Q: What are the target and the starting design?

A: The target is a bacterial YcfA family protein, possibly one domain of it: MLLSCLFRKNSFKGINIWETLQNLSIDPMKVKEIISIIEDDGWYLVRIRGSHRQYKHLTKVGLVTIPGKLSDDLAPGTLNNILKQSGLK

The binder is a nanobody, starting as: QVQLVESGGGLVQAGGSLRLSCAASGIILSDYENAWYRQDPGKQRALVARIKLSGNTYYDDSVKGRFTISRDNAKNTVHLQMNSLKPEDTAVYYCNALDLDTDEHYWGQGTQVTVSS

Structure prediction before any mutation:
């Protein structure tokens, strides 16, 4: 049976982890959507190599790397790594 | 075939305003990082303003507070509202779309802005 739910973009600031996990299991996030989320958090693009985008933040340490085409579904493990790199988890 | 077509340039007195428009075909601008560049006579193109996928904006310090970039997704256009114009704003202004999958830039043909004293 196919479960069809409307994916609703949630703010990752003040995130309800339970709602995020439910959303990923039903309607995976697109690469374009996570880019918008980290841009909202203050990350800015510094380089594109192939389909890999590297971001920096003015006050957070390190890089966030976002792979894949904008229209691709983001694997849950890749999303988890991006959230950790960006300090949103 | 991607086309970006600028309009709204012209001659204006210092202190005046102009609104530049960039109409796109062959792409959906909201899937791109969009920008306006300008080229002074004898110089390289310089970034003026950028609007990111999120809608967040960036401005060069020389135009901050005077210029506003915006995107109209329904019309597939990007705009540059240019207020309090100065003679040093005289340049050819170019619309740009950056393909975030390929690192390719698409450019318009440019529109002349001339600000007289």
């Amino acid at each position: 049976m196919l479960l069809s739910c409307l994916f609703r973009k949630n703010s990752f600031k003040g995130i309800n982890i339970w709602e995020t996990l439910q959303n990923l299991s039903i309607d995976p996030m697109k690469v374009k959507e996570i880019i918008s989320i980290i841009e909202d958090d203050g990350w800015y693009l510094v380089r594109i190599r192939g389909s890999h985008r590297q971001y920096k933040h003015l006050t957070k340490v390190g890089l966030v790397t976002i792979p894949g085409k904008l229209s691709d579904d983001l694997a849950p493990g890749t999303l988890n790594n991006i959230l950790k790199q960006s300090g949103l988890k | 075939q991607v086309q970006l077509v600028e309009s709204g340039g012209g001659l204006v007195q210092a202190g005046g305003s102009l609104r530049l428009s960039c109409a796109a075909s062959g792409i959906i601008l909201s899937d791109y990082e969009n920008a306006w560049y300008r080229q002074d006579p004898g110089k390289q193109r310089a970034l003026v303003a950028r609007i990111k996928l999120s809608g967040n904006t960036y401005y060069d310090d020389s135009v901050k507070g005077r210029f506003t970039i915006s995107r109209d997704n329904a019309k597939n256009t990007v705009h540059l509202q240019m207020n309090s114009l100065k003679p040093e704003d005289t340049a050819v202004y170019y619309c740009n779309a950056l393909d975030l999958d390929t690192d390719e830039h698409y450019w318009g043909q440019g529109t002349q802005v001339t600000v007289s004293s």

Both chains are numbered sequentially, without an antibody numbering scheme. All structures and outcomes here are computed, so any statement about binding is a prediction, not a measurement.

Q: How does the nanobody sit?

A: In CDR1, S30 makes a backbone hydrogen bond and D31 a salt bridge with target K32, while E33 lies near the like-charged target E39. In CDR2, K52, L53, S54 and N56 gather around E39, in a target helix. In CDR3, L100 and D101 meet target R53 and L70, and D103 rests against target I48. Each step is compared with the baseline, the best design so far.

Q: What does D31E/L98F/D101Y do?

A: It ranks far lower. With no reliable pose, its new contacts cannot be read. Tyrosine removes the charge that pairs D101 with target R53, and glutamate lengthens the partner of target K32, but no replacement can be singled out.

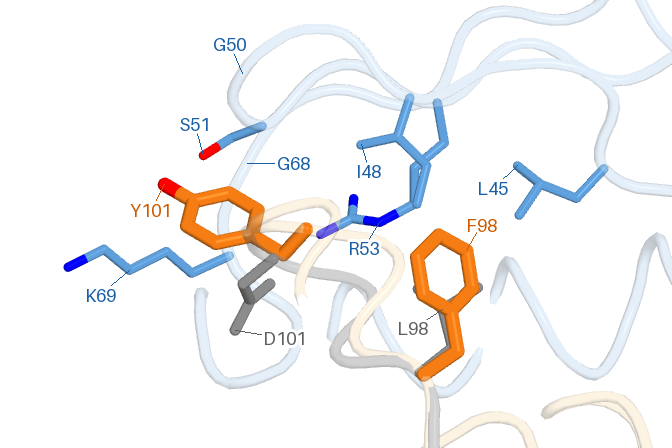
Binder D101Y and L98F near target L45, I48 and R53, overlaid on the baseline pose, with old side chains gray, new ones orange and target residues blue. Only one of the repeated predictions is pictured each time, with dashes for its possible hydrogen bonds; the description keeps to bonds found in a majority of the models.

Q: And S30N/L100F/D101L?

A: The modelled interface deteriorates sharply, and the placement becomes uncertain. Leucine is near aspartate in size but cannot form a salt bridge with target R53, and phenylalanine adds bulk beside target L70. Either could contribute, as could S30N.

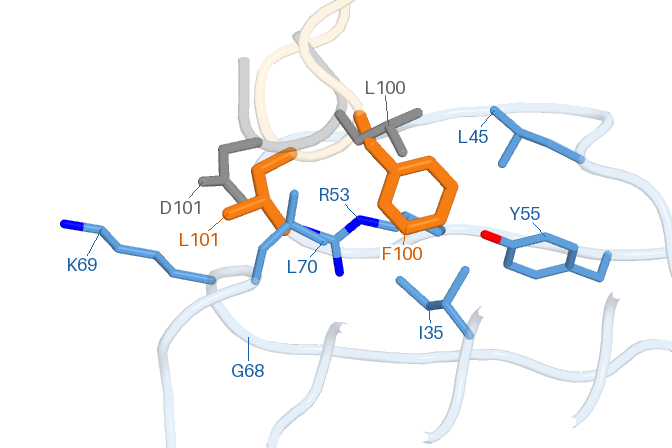
Binder D101L and L100F near target R53 and L70, overlaid on the baseline pose.

Q: How does L53F/L98P/L100R fare?

A: Far lower, with no dependable pose. Binder L53 lies against target K32 and I35, where a ring may not fit. Proline restricts the CDR3 backbone, and arginine brings positive charge toward target R53. These possible costs cannot be separated.

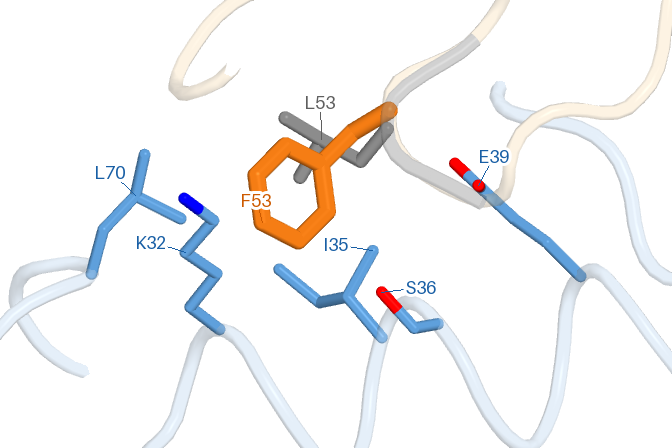
Binder L53F near target K32, I35 and E39, overlaid on the baseline pose.

Q: What about L98H/L100E/D101Y?

A: This also ranks much lower. The model cannot place it with confidence. It gives up both the leucine against target L70 and the aspartate paired with target R53, and an acid one position earlier does not appear to compensate.

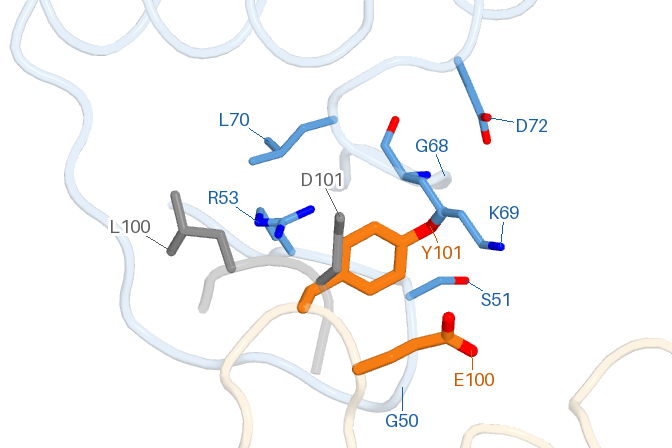
Binder D101Y and L100E near target R53, K69 and L70.

Q: What does S54N do alone?

A: The modelled interface deteriorates greatly. In the baseline, this CDR2 serine nestles against target S36 and E39, hydrogen bonding to E39 through both backbone and side chain. Asparagine yields no trustworthy pose, so although polar, it may be too large here.

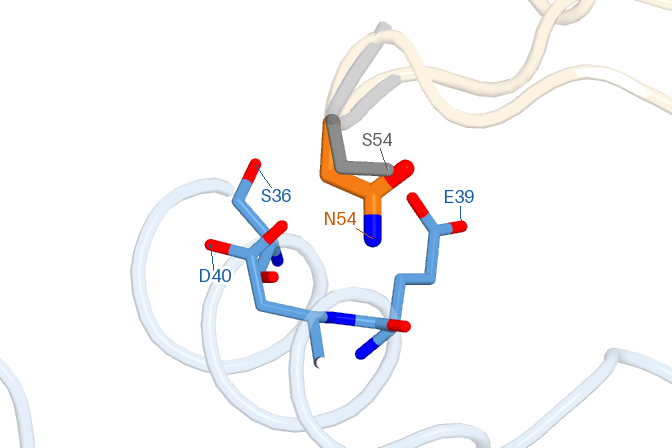
Binder S54N near target S36, E39 and D40, overlaid on the baseline pose.

Q: And D31S?

A: It falls far down the ranking. Serine is short and neutral, so it cannot keep the salt bridge to target K32. No clear pose remains, suggesting that this charge pair helps anchor CDR1.

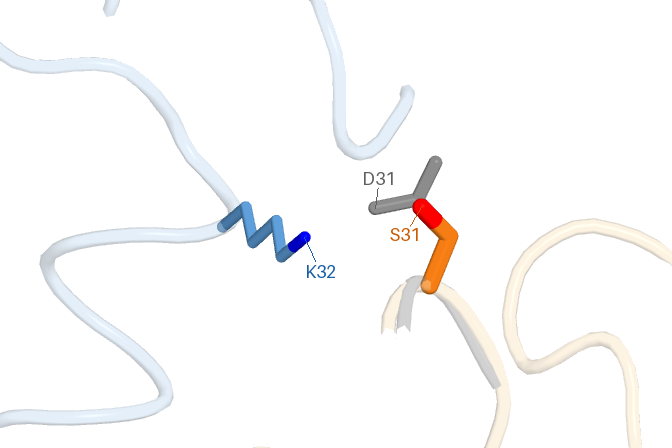
Binder D31S near target K32, overlaid on the baseline pose.

Q: What comes of L98F/D101G/D103A?

A: A large deterioration, with the pose unresolved. CDR3 loses the acid facing target R53 and the one against target I48, while gaining a ring near target L45. This step cannot apportion the loss.

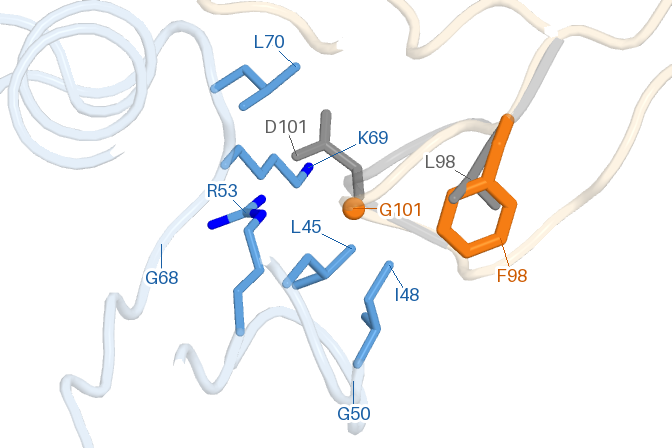
Binder D101G and L98F near target L45, I48 and R53, overlaid on the baseline pose.

Q: How about L100W?

A: It ranks far lower. Binder L100 makes a backbone hydrogen bond to target R53 and leans on target L70. Tryptophan is also hydrophobic but gives no settled pose, so its size or shape probably suits this site poorly.

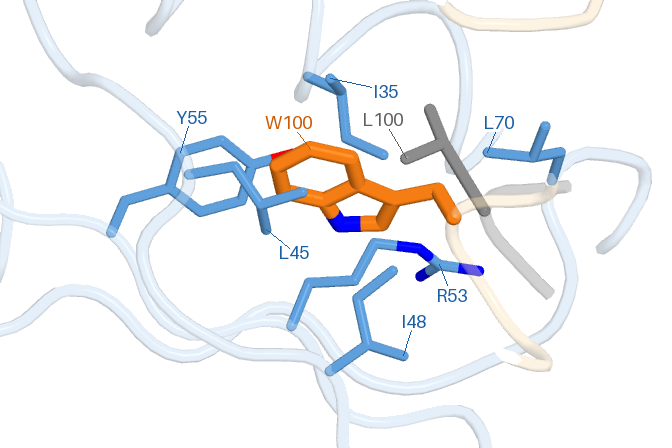
Binder L100W near target R53, Y55 and L70, overlaid on the baseline pose.

Q: And D101G by itself?

A: The modelled interface deteriorates severely, leaving no credible pose. Besides pairing with target R53, the aspartate touches target K69 and L70 and hydrogen bonds to the L70 backbone. Glycine has no side chain for this and loosens the loop. Losing D101 could therefore be enough to explain the earlier combinations that replace it.

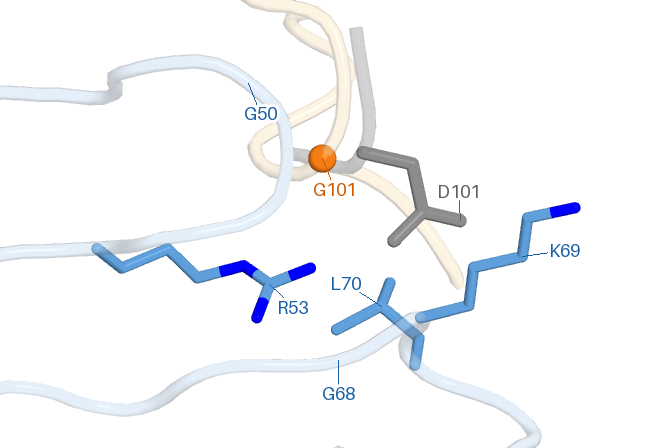
Binder D101G near target R53, K69 and L70, overlaid on the baseline pose.

Q: What does L98H do alone?

A: It ranks higher and becomes the baseline. Histidine only grazes target L45 and I48, as leucine does, so its own contacts do not explain the gain. Elsewhere, binder L53 gains contact with target L70, while binder L100 trades L70 for I48. The benefit may come from this resettling.

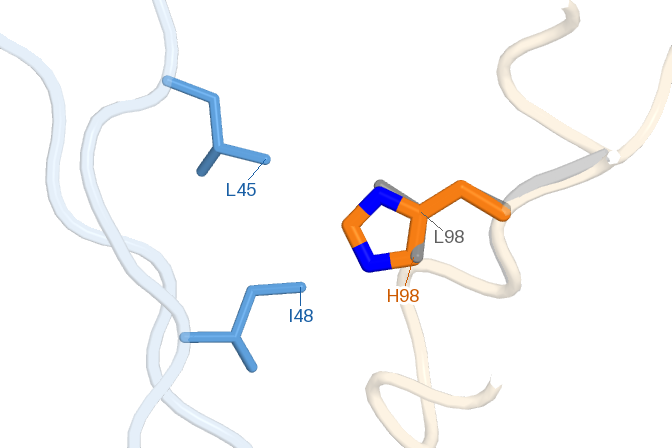
Binder L98H near target L45 and I48.

Q: What about L53V/D99G/D103E?

A: It ranks much lower and has no reliable placement. Valine shortens the side chain spanning target I35 and L70, glycine makes CDR3 more flexible, and glutamate lengthens the residue against target I48. Their individual effects are unknown.

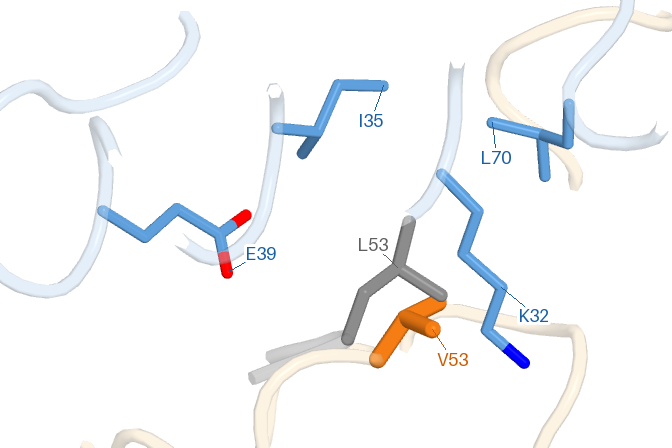
Binder L53V near target I35, E39 and L70, overlaid on the baseline pose.

Q: And N56K?

A: The modelled interface deteriorates. In this baseline, binder N56 hydrogen bonds to target D40, whereas lysine merely rests against it. Opposite charges look attractive, but no salt bridge appears, and the lost hydrogen bond may account for the decline.

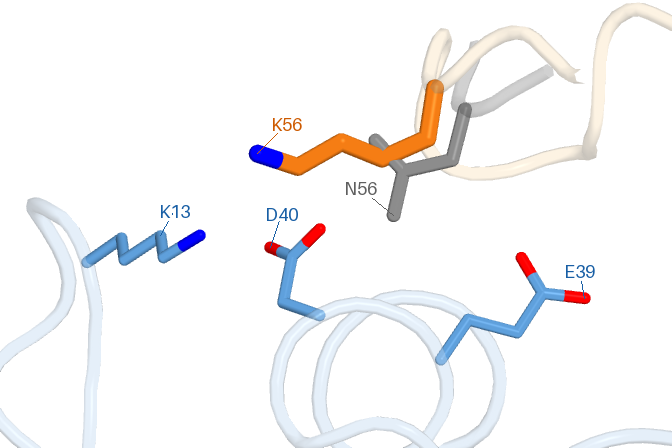
Binder N56K near target E39 and D40.

Q: How does S30I/D31I/N56D fare?

A: Far lower, without a convincing pose. Hydrophobic side chains replace the polar pair at target K32, removing the salt bridge, and aspartate puts negative charge beside target D40. Both seem unfavorable, though neither is isolated.

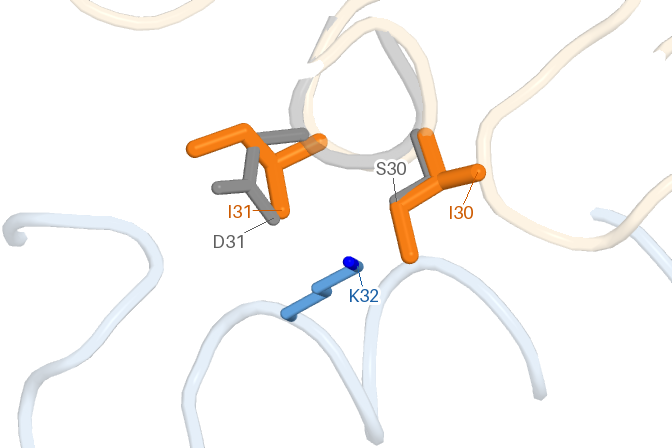
Binder D31I and S30I near target K32, overlaid on the baseline pose.

Q: What follows from L53G/D99S/D101F?

A: The ranking drops steeply, and the pose is again uncertain. Glycine removes the side chain against target I35 and L70, and phenylalanine cannot supply the charge pair with target R53. Binder D99 only brushes target I48, and its share is unclear.

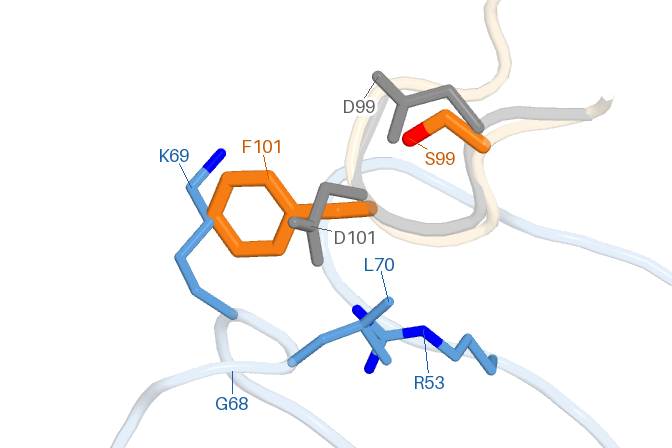
Binder D101F and D99S near target R53, K69 and L70, overlaid on the baseline pose.

Q: What does K52V do?

A: The modelled interface improves, and K52V joins L98H in the baseline. Lysine lies against target E39 without a salt bridge, and valine keeps that contact with a compact, less flexible side chain. Binder L100 also regains target L70. Fit may matter more than charge here.

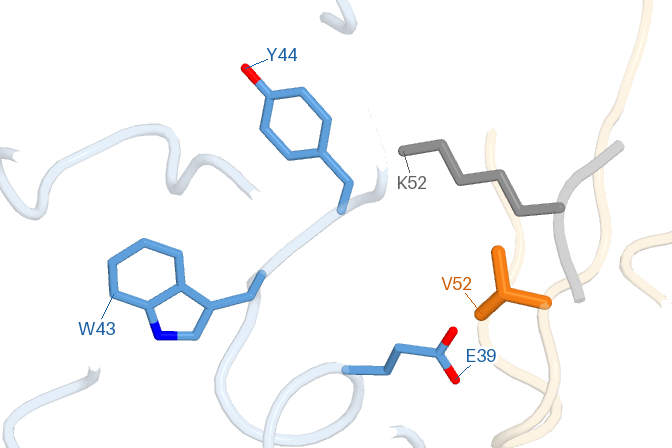
Binder K52V near target E39, W43 and Y44.

Q: And D103A?

A: The ranking is essentially unchanged, so the baseline keeps D103. Alanine still touches target I48, although binder L100 loses its contact there. The acid at this position appears dispensable.

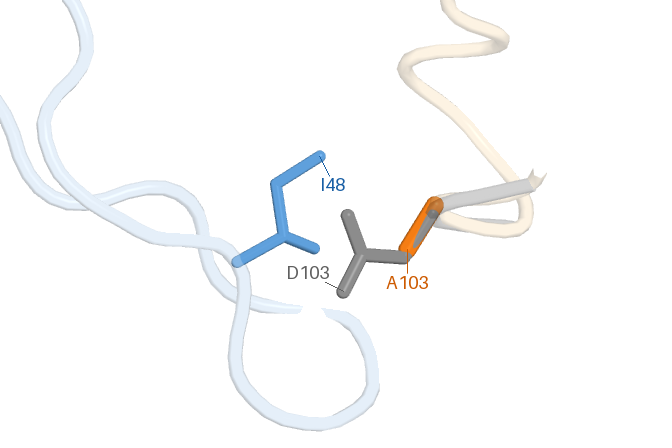
Binder D103A near target I48.

Q: What about E33T/N34T/N56K?

A: It ranks higher, and all three enter the baseline. Threonine at binder position 33 removes a like charge beside target E39, gives up contact with target L45 and only skims E39. Position 34 has no steady contact before or after. Lysine 56 trades a hydrogen bond to the E39 backbone for glancing contacts with target E39, D40 and G42.

Binder S54 shifts its side-chain hydrogen bond from E39 to D40 and no longer presses against E39, while binder L100 loses target I48. Relief of repulsion is a plausible reason for the gain, but is not isolated. N56K alone ranks lower on an earlier baseline, so it cannot be assumed to help.

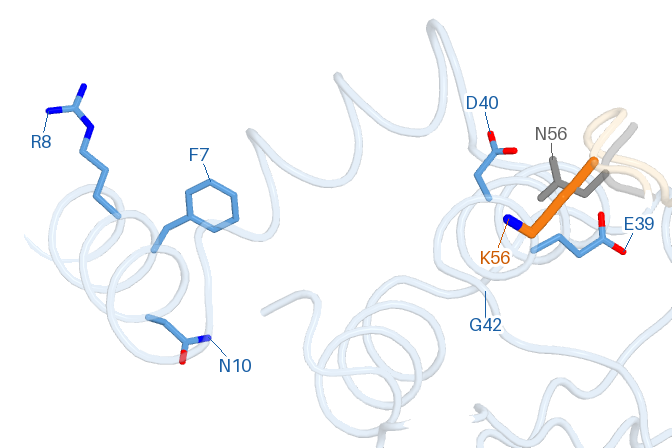
Binder N56K near target E39, D40 and G42.

Q: How does S30V/D31E/T33D fare?

A: The modelled interface deteriorates sharply. Both CDR1 links to target K32 disappear: valine has no steady contact, and glutamate, despite keeping the charge, only grazes target L70. Aspartate restores a like charge near target E39. Binder S54 returns from D40 to E39, and binder K56 bonds to the E39 backbone, but these evidently do not compensate.

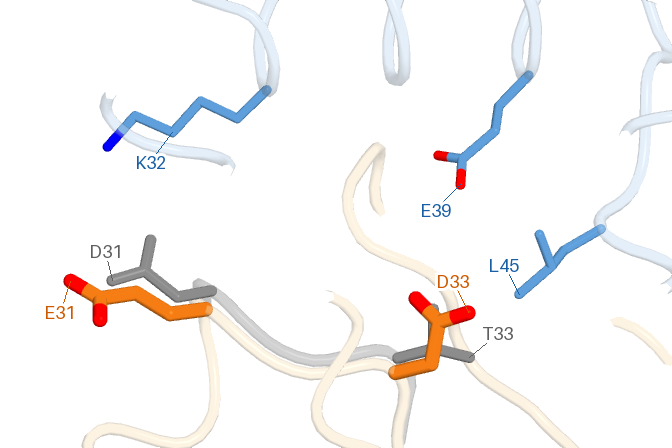
Binder D31E and T33D near target K32, E39 and L45.

Q: And L53I/Y58N/L100S?

A: It ranks far lower, with no secure pose. Isoleucine reshapes the contact with target I35 and L70, and serine removes another hydrophobic partner of L70. Binder Y58 only brushes the target around W43. Weaker packing is a possible cause, but the replacements are not separated.

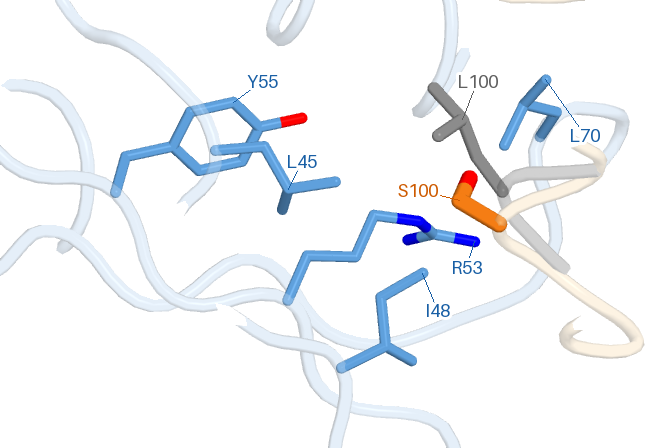
Binder L100S near target R53, Y55 and L70, overlaid on the baseline pose.

Q: Which design is best overall?

A: The one carrying E33T/N34T/K52V/N56K/L98H, which ranks far higher than the start and has a confidently predicted interface: QVQLVESGGGLVQAGGSLRLSCAASGIILSDYTTAWYRQDPGKQRALVARIVLSGKTYYDDSVKGRFTISRDNAKNTVHLQMNSLKPEDTAVYYCNAHDLDTDEHYWGQGTQVTVSS

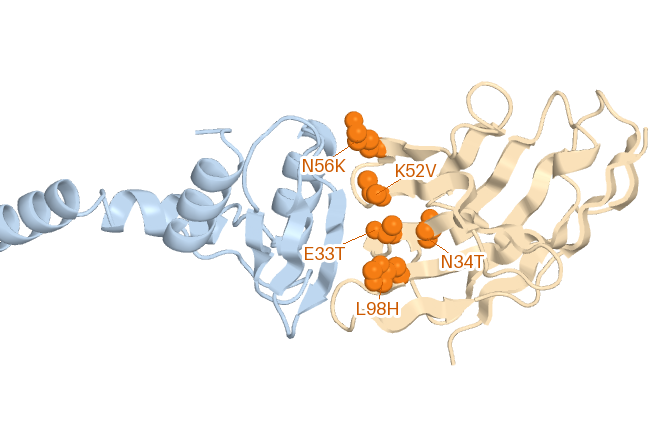
The whole final complex, with the target pale blue, the binder pale orange and side chains that differ from the start as orange spheres.

Q: What does this target want from a binder?

A: The predictions favor aspartates at binder positions 31 and 101, pairing with target K32 and R53, with D101 also bonding to the L70 backbone. They favor a small hydrogen-bonding serine at 54, against the target helix, and leucines at 53 and 100 around target I35 and L70, although L53 is only ever replaced in combinations.

Gains come at positions with lighter or apparently unfavorable contacts: histidine at 98, compact valine at 52 and, less certainly, a neutral residue at 33. Position 103 tolerates alanine. The predictions argue against removing either anchoring aspartate, adding bulk at 54 or 100, placing an acid beside target E39, or assuming that a lysine near an acid will form a salt bridge.